Biochemist: The target is a c-type cytochrome from Betaproteobacteria, possibly a single domain of it.

Target sequence: MLHRFKQGLAVSILLAVSGSVLAQQLPQLKPEEATRYRKAGYAFANRNMLKIKAMLDGSLPYNKDQVLAAATVINSTVNSGMGALYLPGTEKDIGSEKTRLKPEFFTQPDKVKEVAGACRTAGSKLATAAASSNQAQVRVAFDDMGKAGKGCHDAFRKD

Starting binder: EDDYDELYEKLKEFMDKFLDEYKASPKVRKTVEKNFKLMFASNAGDVSYADLFEFIKMLIITMVLSKK

Here is the predicted structure of the unmutated complex.
Amino acid sequence: MLHRFKQGLAVSILLAVSGSVLAQQLPQLKPEEATRYRKAGYAFANRNMLKIKAMLDGSLPYNKDQVLAAATVINSTVNSGMGALYLPGTEKDIGSEKTRLKPEFFTQPDKVKEVAGACRTAGSKLATAAASSNQAQVRVAFDDMGKAGKGCHDAFRKD
Amino acid sequence: EDDYDELYEKLKEFMDKFLDEYKASPKVRKTVEKNFKLMFASNAGDVSYADLFEFIKMLIITMVLSKK
């Protein structure tokens, strides 16, 4: 009797406290949403990489402000904390969201840290180079960003 | 044109609601607003604005969950 009363009281107190904290909780991230958002982030980063490439290669007139805008978006993406979008199970297709993520992403955390770190560093260098108005420096940083992204794709993206 | 400005304001309204829902800090809000303006301007005319908004949601969610 006394033991059940103490357990019941402890449960009631925990539920009351948890209820107050949960009332201010942020929206929950669903696995399907995590996959969709990660794809959206990388799709837009890639689109901005292609825009910089076109200006460097002469397919578009070189525009410093547009290069800086594209580089800023790429850097913001890779330095936003994308790791939060890699919920367990999101290496599998979920609902209508298809993924190319290898399962090894979840079993090789040191390699993930290494290749993600390289992408964050390269993104920062690209944004710095874009701000400098030095097109040759932008070319070097762009190529370094491409190599970092390829390193991540080779390690963790299905063919 | 008027359709461009109307789309910008509509997307900004949705972005602001999403920032409020996630209780984004002033730092997160500033970064997200900067990226929204840059991407909207740089992608006008050849962009799926649904995809742009998914990117903006991604940026908000990642920065808030990572405690940026």

Structural biologist: All structures and binding effects here are computed rather than measured, so they may be mistaken.

Biochemist: The first trial is Asn35Ala/Met58Phe. Binder Asn35, in helix 2, hydrogen-bonds to target Ser76, and binder Met58, in helix 3, lies against target Tyr37, Gly41, Met82 and Leu85. Is this variant predicted to be the better binder?

Structural biologist: No, it is predicted to be worse. Phe58 keeps those partners and adds target Thr77, but Ala35 cannot make the hydrogen bond, and the binder shifts. Either substitution could be responsible.

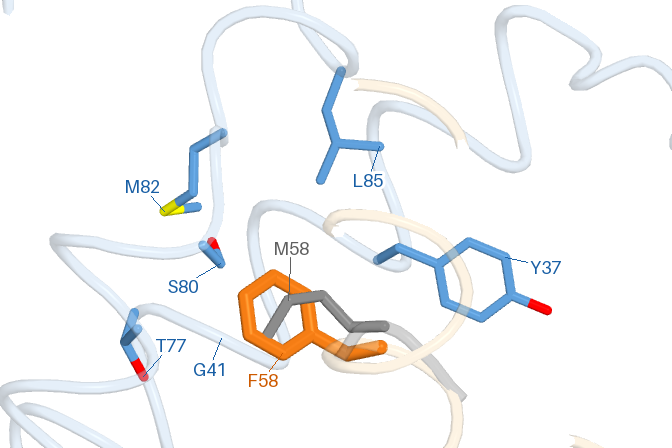
Met58Phe among target Tyr37, Gly41, Met82 and Leu85, with the old side chain gray, the new one orange and target residues blue. Throughout, dashed lines are the polar contacts of just the one model drawn; only those that persist from model to model count as bonds in the text.

Biochemist: Glu21Ala/Tyr22Leu/Asn35Ala changes two helix 1 residues that touch target Pro27, along with the asparagine bonded to target Ser76. How does that change affinity?

Structural biologist: It probably lowers it sharply. No reliable bound arrangement emerges, so there are no new contacts to interpret.

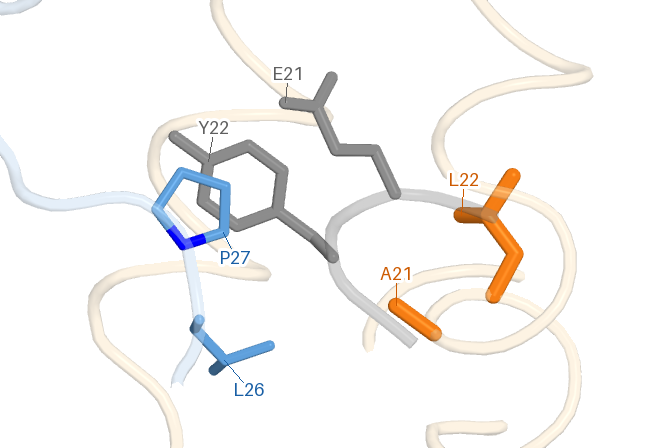
Tyr22Leu and Glu21Ala, overlaid on the earlier pose, beside target Leu26 and Pro27.

Biochemist: Asn35Trp/Met58Val alters the partner of target Ser76 and the methionine between target Tyr37 and Met82. Would the binder hold on more firmly?

Structural biologist: No, less firmly, by prediction. Trp35 rests on target Thr72 and Ser76 without the hydrogen bond, and Val58 reaches only target Tyr37. Valine may be too short for this hydrophobic patch, though its effect isn't isolated.

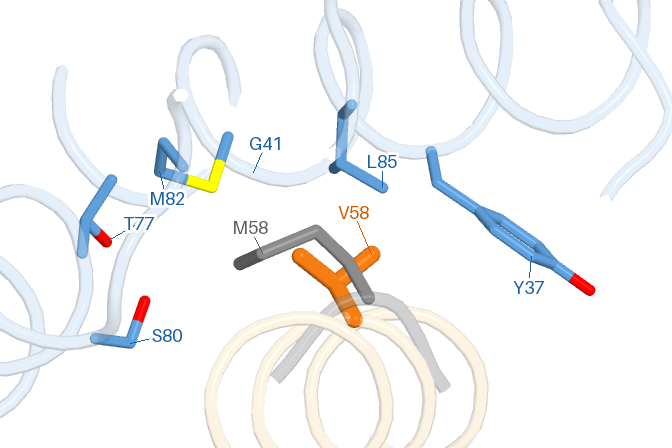
Met58Val with target Tyr37, Gly41, Met82 and Leu85.

Biochemist: Glu21Ile/Tyr22Asp returns to the pair touching target Pro27. Is it a stronger binder than the current lead, our starting design?

Structural biologist: No, it is predicted to be far weaker, with no dependable docked structure. Aspartate may be a poor substitute for a ring beside proline, but the isoleucine could contribute too.

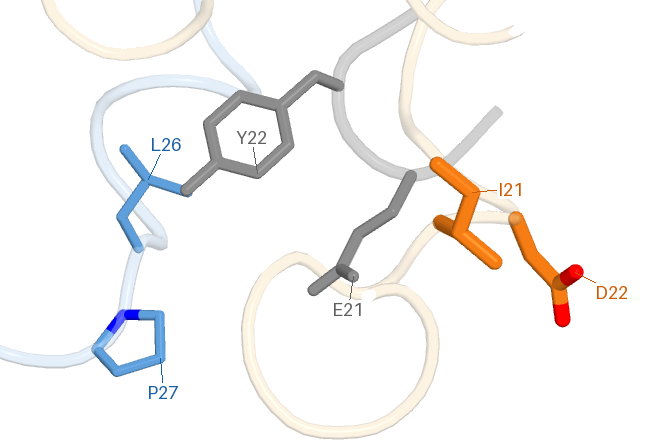
Glu21Ile and Tyr22Asp near target Leu26 and Pro27.

Biochemist: Lys57Tyr/Met58Ile/Met63Lys is all in helix 3. Lys57 touches target Tyr37, near the like charge of target Arg36. Met58 covers the hydrophobic patch, and Met63 touches target Ser80. Is this predicted to bind better?

Structural biologist: No, much worse. The modelled complex is too uncertain to show whether removing a charge, adding one or branching position 58 is the trouble.

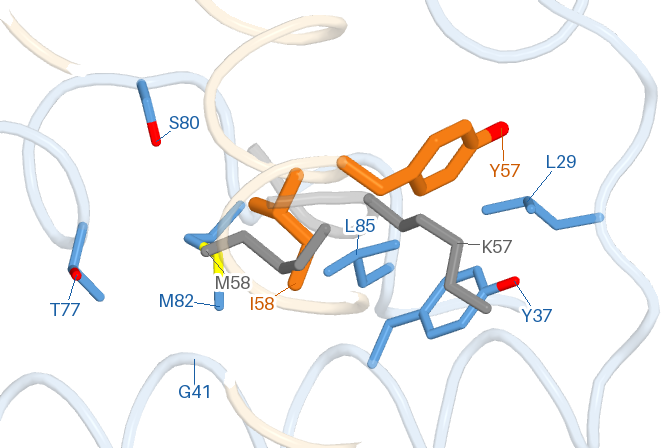
Met58Ile and Lys57Tyr with target Tyr37, Met82 and Leu85.

Biochemist: How does Tyr22Glu alone, replacing the ring on target Pro27, change affinity?

Structural biologist: It probably lowers it greatly, again leaving no trustworthy pose. This time the loss belongs to position 22. Aromatic rings stack well on proline, though the tyrosine might also support the binder's own fold.

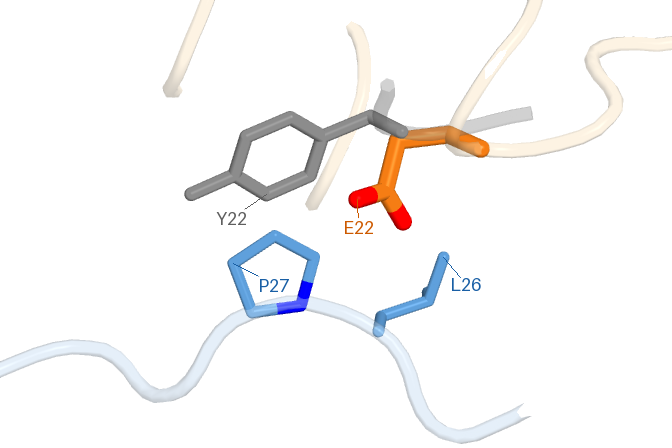
Tyr22Glu, overlaid on the earlier pose, near target Leu26 and Pro27.

Biochemist: Phe55Gly removes a helix 3 ring that contacts target Gly41, Phe44, Val73 and Thr77. Would the grip be firmer?

Structural biologist: No, the predicted grip is far looser. Gly55 only grazes target Ala40, Gly41 and Phe44, and the binder moves. The likely cost is a gap in the middle of the interface, perhaps with a less stable helix.

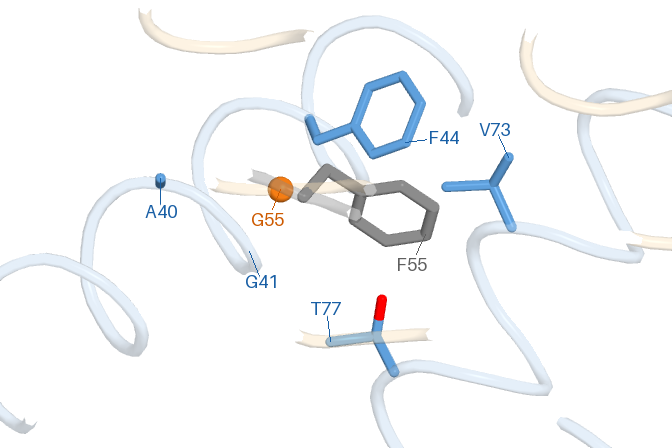
Phe55Gly amid target Gly41, Phe44, Val73 and Thr77.

Biochemist: Leu38Met changes a helix 2 residue lying on target Ala69 and Thr72. Is it stronger than the current lead?

Structural biologist: Yes, it is predicted to be stronger, and it becomes the current lead. Met38 keeps both contacts and extends to target Leu68, while binder Met39 gains target Ala69. The longer, flexible side chain probably lets helix 2 settle better.

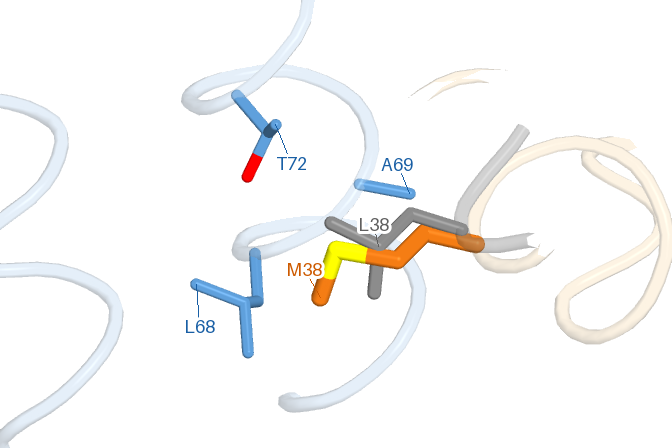
Leu38Met with target Leu68, Ala69 and Thr72, the old binder overlaid on the new pose.

Biochemist: Next comes Ser42Thr/Tyr49His/Phe55Tyr. In this lead, Ser42 makes a backbone hydrogen bond with target Gln66, Tyr49 has no consistent partner, and Phe55 touches target Phe44 and Val73. Is the variant predicted to be better?

Structural biologist: No, the prediction is worse. Tyr55 gains a hydrogen bond to target Thr77, but Thr42 trades target Gln66 for Ala69, and His49 remains unengaged. The binder shifts and Met38 loses target Leu68, so disturbed helix 2 packing may outweigh the new bond.

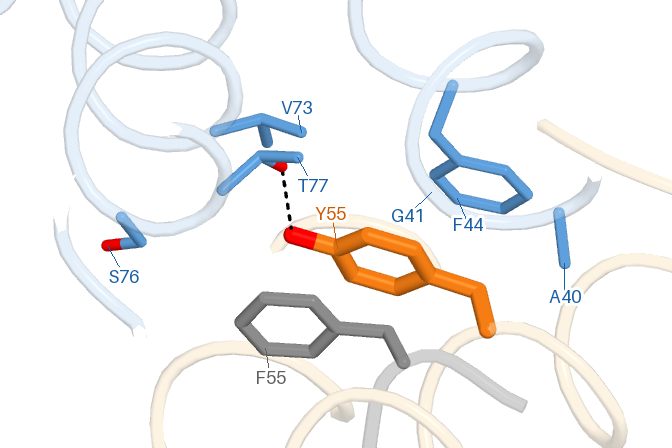
Phe55Tyr with target Phe44, Val73 and Thr77, the old binder overlaid on the new pose.

Biochemist: Leu52Val shortens a helix 3 side chain against target Phe44. What happens to affinity?

Structural biologist: It probably falls. Val52 still touches that ring, but binder Met38 and Met39 lose target Leu68 and Ala69, respectively. A short, branched residue may support the neighboring packing less well.

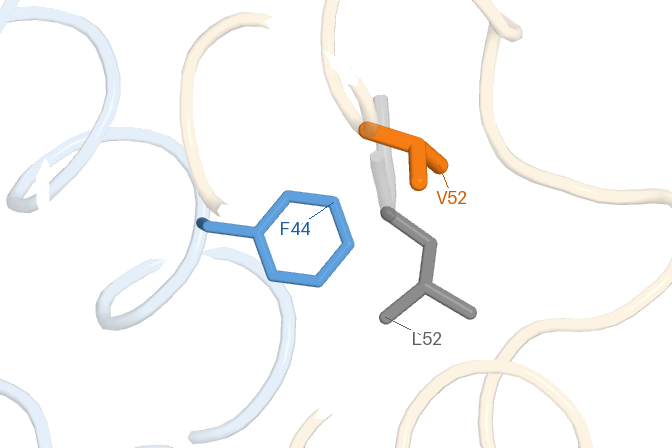
Leu52Val beside target Phe44.

Biochemist: Phe55Tyr/Met58Phe changes the ring on target Phe44 and Val73, plus the methionine on target Tyr37, Gly41, Met82 and Leu85. Would the binder hold more firmly?

Structural biologist: Yes, more firmly in the prediction, and this becomes the current lead, retaining Met38. Tyr55 keeps its packing and hydrogen-bonds to target Thr77 and the backbone of Val73. Phe58 adds target Thr77 and Ser80. Together they seem to fill the surface while satisfying polar groups, though I can't divide the credit. Each appeared earlier in a losing combination, so a group's result is no verdict on its members.

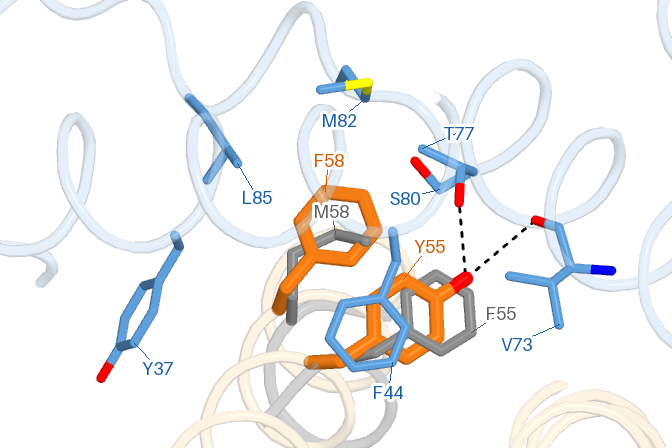
Met58Phe and Phe55Tyr with target Tyr37, Phe44, Val73, Thr77 and Met82.

Biochemist: Met63Phe puts a ring where methionine touches target Ser80. Is it stronger than the current lead?

Structural biologist: No, weaker, as computed. Phe63 finds no partner beyond that serine, and nearby contacts rearrange, with binder Thr62 and Ser66 both leaving target Gly81. A rigid ring may fit this small polar spot poorly.

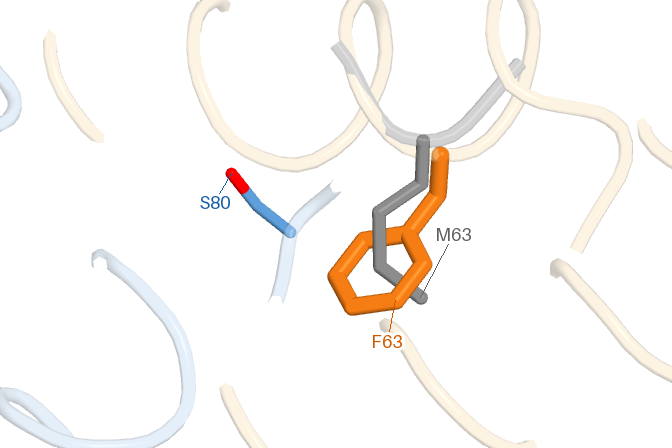
Met63Phe next to target Ser80.

Biochemist: Lys57Ile removes the charge from a residue on target Tyr37. Is it predicted to be the better binder?

Structural biologist: No, it is predicted to be comparable, so Lys57 stays. Ile57 touches the same tyrosine, suggesting that either side chain's hydrocarbon will serve. The binder shifts and Tyr22 leaves target Pro27, so that contact alone may not explain the earlier sensitivity at position 22.

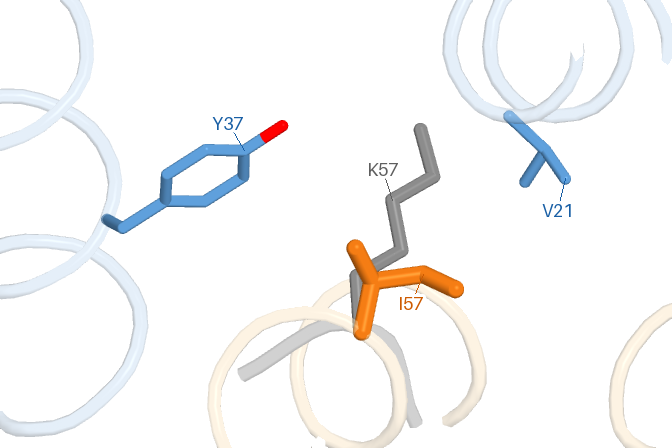
Lys57Ile with target Tyr37 and Val21, the old binder overlaid on the new pose.

Biochemist: Phe58Trp enlarges the ring that spans target Tyr37, Gly41, Thr77, Ser80, Met82 and Leu85. How does affinity respond?

Structural biologist: It probably drops steeply. Trp58 hydrogen-bonds to the backbone of target Tyr37 and reaches Phe44, but stops packing against Tyr37 and Leu85. The binder is displaced, and its Met39 loses target Phe44. The indole appears too bulky, whatever its new bond offers.

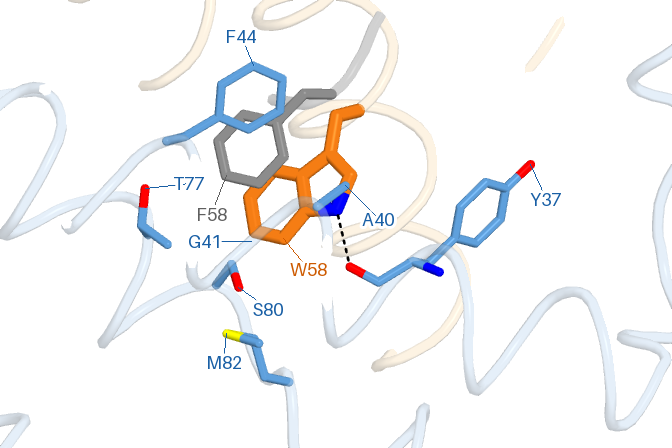
Phe58Trp among target Tyr37, Phe44, Thr77 and Met82, the old binder overlaid on the new pose.

Biochemist: In Asn35Gly/Val47Ala/Leu52Met, the asparagine is bonded to target Ser76, the loop valine touches target Phe44 and Arg47, and the leucine touches target Phe44. Would this hold the target more firmly?

Structural biologist: Yes, it is expected to, and all three substitutions enter the current lead. Gly35 just brushes target Val73 and Ser76, while Ala47 and Met52 stay on Phe44. Binder Asn43 now contacts target Arg47, and binder Asp46 forms a salt bridge with it. Smaller side chains may let helix 2 and the loop settle closer, but no substitution is isolated.

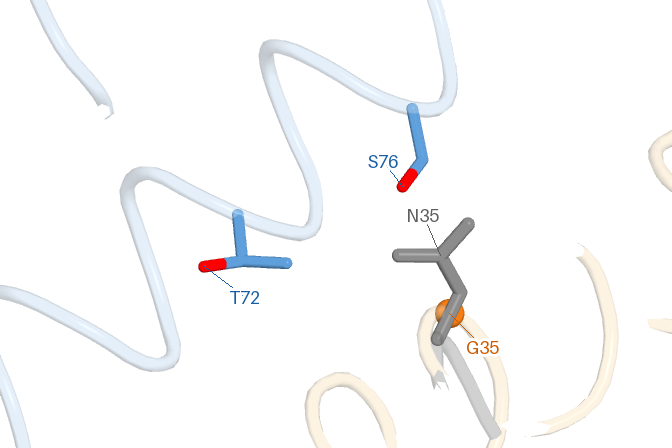
Asn35Gly near target Thr72 and Ser76.

Biochemist: Tyr22Met/Ala41Leu/Ala47Glu changes the tyrosine on target Pro27, a helix 2 alanine whose backbone bonds to target Gln66, and the alanine on target Phe44. Is it stronger than the current lead?

Structural biologist: No, it is modelled as much weaker. Met22 and Leu41 preserve those interactions, but Glu47 has no stable partner, and binder Asn43 loses target Arg47 and Asn48. A charge may be unwelcome beside target Phe44, or the leucine may crowd helix 2.

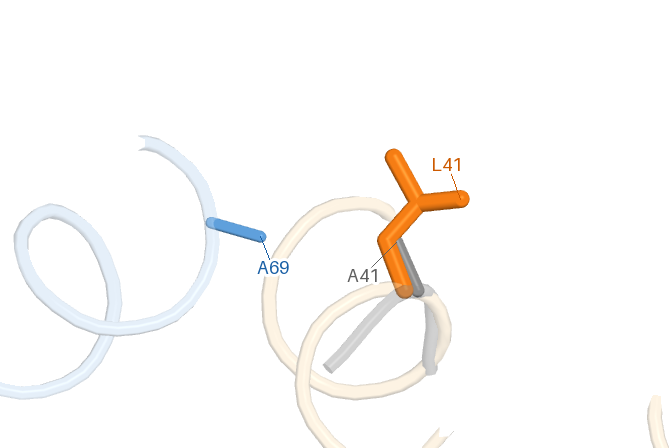
Ala41Leu beside target Ala69.

Biochemist: Tyr22Phe/Ala47Gln/Thr62Gln alters the same partners of target Pro27 and Phe44, plus a helix 3 threonine on target Ser80 and Gly81. Is it predicted to be better?

Structural biologist: No, predicted worse. Phe22 and Gln47 keep their partners, and Gln62 adds hydrogen bonds to the target backbone at Ser76 and Met82. However, binder Asn43, Asp46 and Asp51 each lose an interaction with target Arg47, which may cost more than those bonds return.

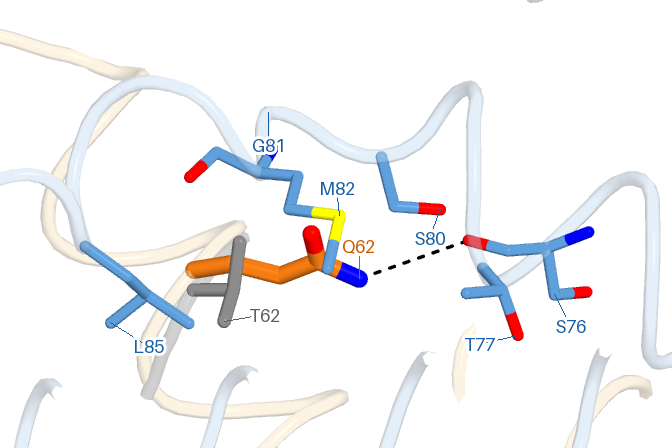
Thr62Gln with target Ser76, Ser80, Gly81 and Met82.

Biochemist: Asn43Gly removes a helix 2 side chain that lies against target Phe44 and Arg47 and hydrogen-bonds to Asn48. How does it change affinity?

Structural biologist: It probably lowers it greatly. Gly43 merely skims target Lys51, and the salt bridge from binder Asp46 to target Arg47 disappears. The asparagine seems both to bind directly and to position the adjoining loop.

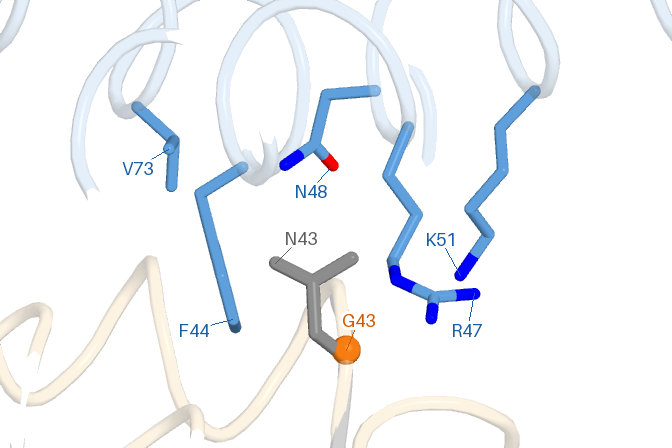
Asn43Gly with target Phe44, Arg47, Asn48 and Lys51.

Biochemist: Which design comes out best overall?

Structural biologist: The one carrying Asn35Gly/Leu38Met/Val47Ala/Leu52Met/Phe55Tyr/Met58Phe. It is predicted to bind far better than the start, with a confidently modelled interface.

Final sequence: EDDYDELYEKLKEFMDKFLDEYKASPKVRKTVEKGFKMMFASNAGDASYADMFEYIKFLIITMVLSKK

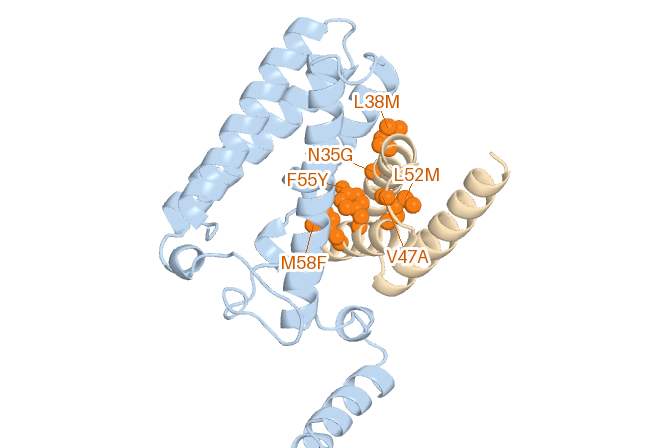
The whole final complex, with the target pale blue, the binder pale orange and side chains that differ from the start as orange spheres.

Biochemist: So what does this target want from a binder?

Structural biologist: The predictions favor an aromatic center on helix 3: Tyr55 against target Phe44 and Val73, bonded to Thr77, and Phe58 across target Tyr37, Met82 and Leu85. Around it they favor flexible hydrophobic residues, with Met38 on target Ala69 and Thr72, and Met52 on target Phe44. They also favor a polar rim, where binder Asn43 bonds to target Asn48, and binder Asp46 and Asp51 pair with target Arg47. Small residues at binder positions 35 and 47 suit the best design, though they were only tried in combination. Tyr22 is best kept, while position 57 accepts lysine or isoleucine.

The predictions argue against glycine at binder positions 43 or 55, glutamate at 22, valine at 52, tryptophan at 58 and phenylalanine at 63. Less certainly, they disfavor long polar side chains at 47. An added hydrogen bond seems worthwhile only when the surrounding interface survives.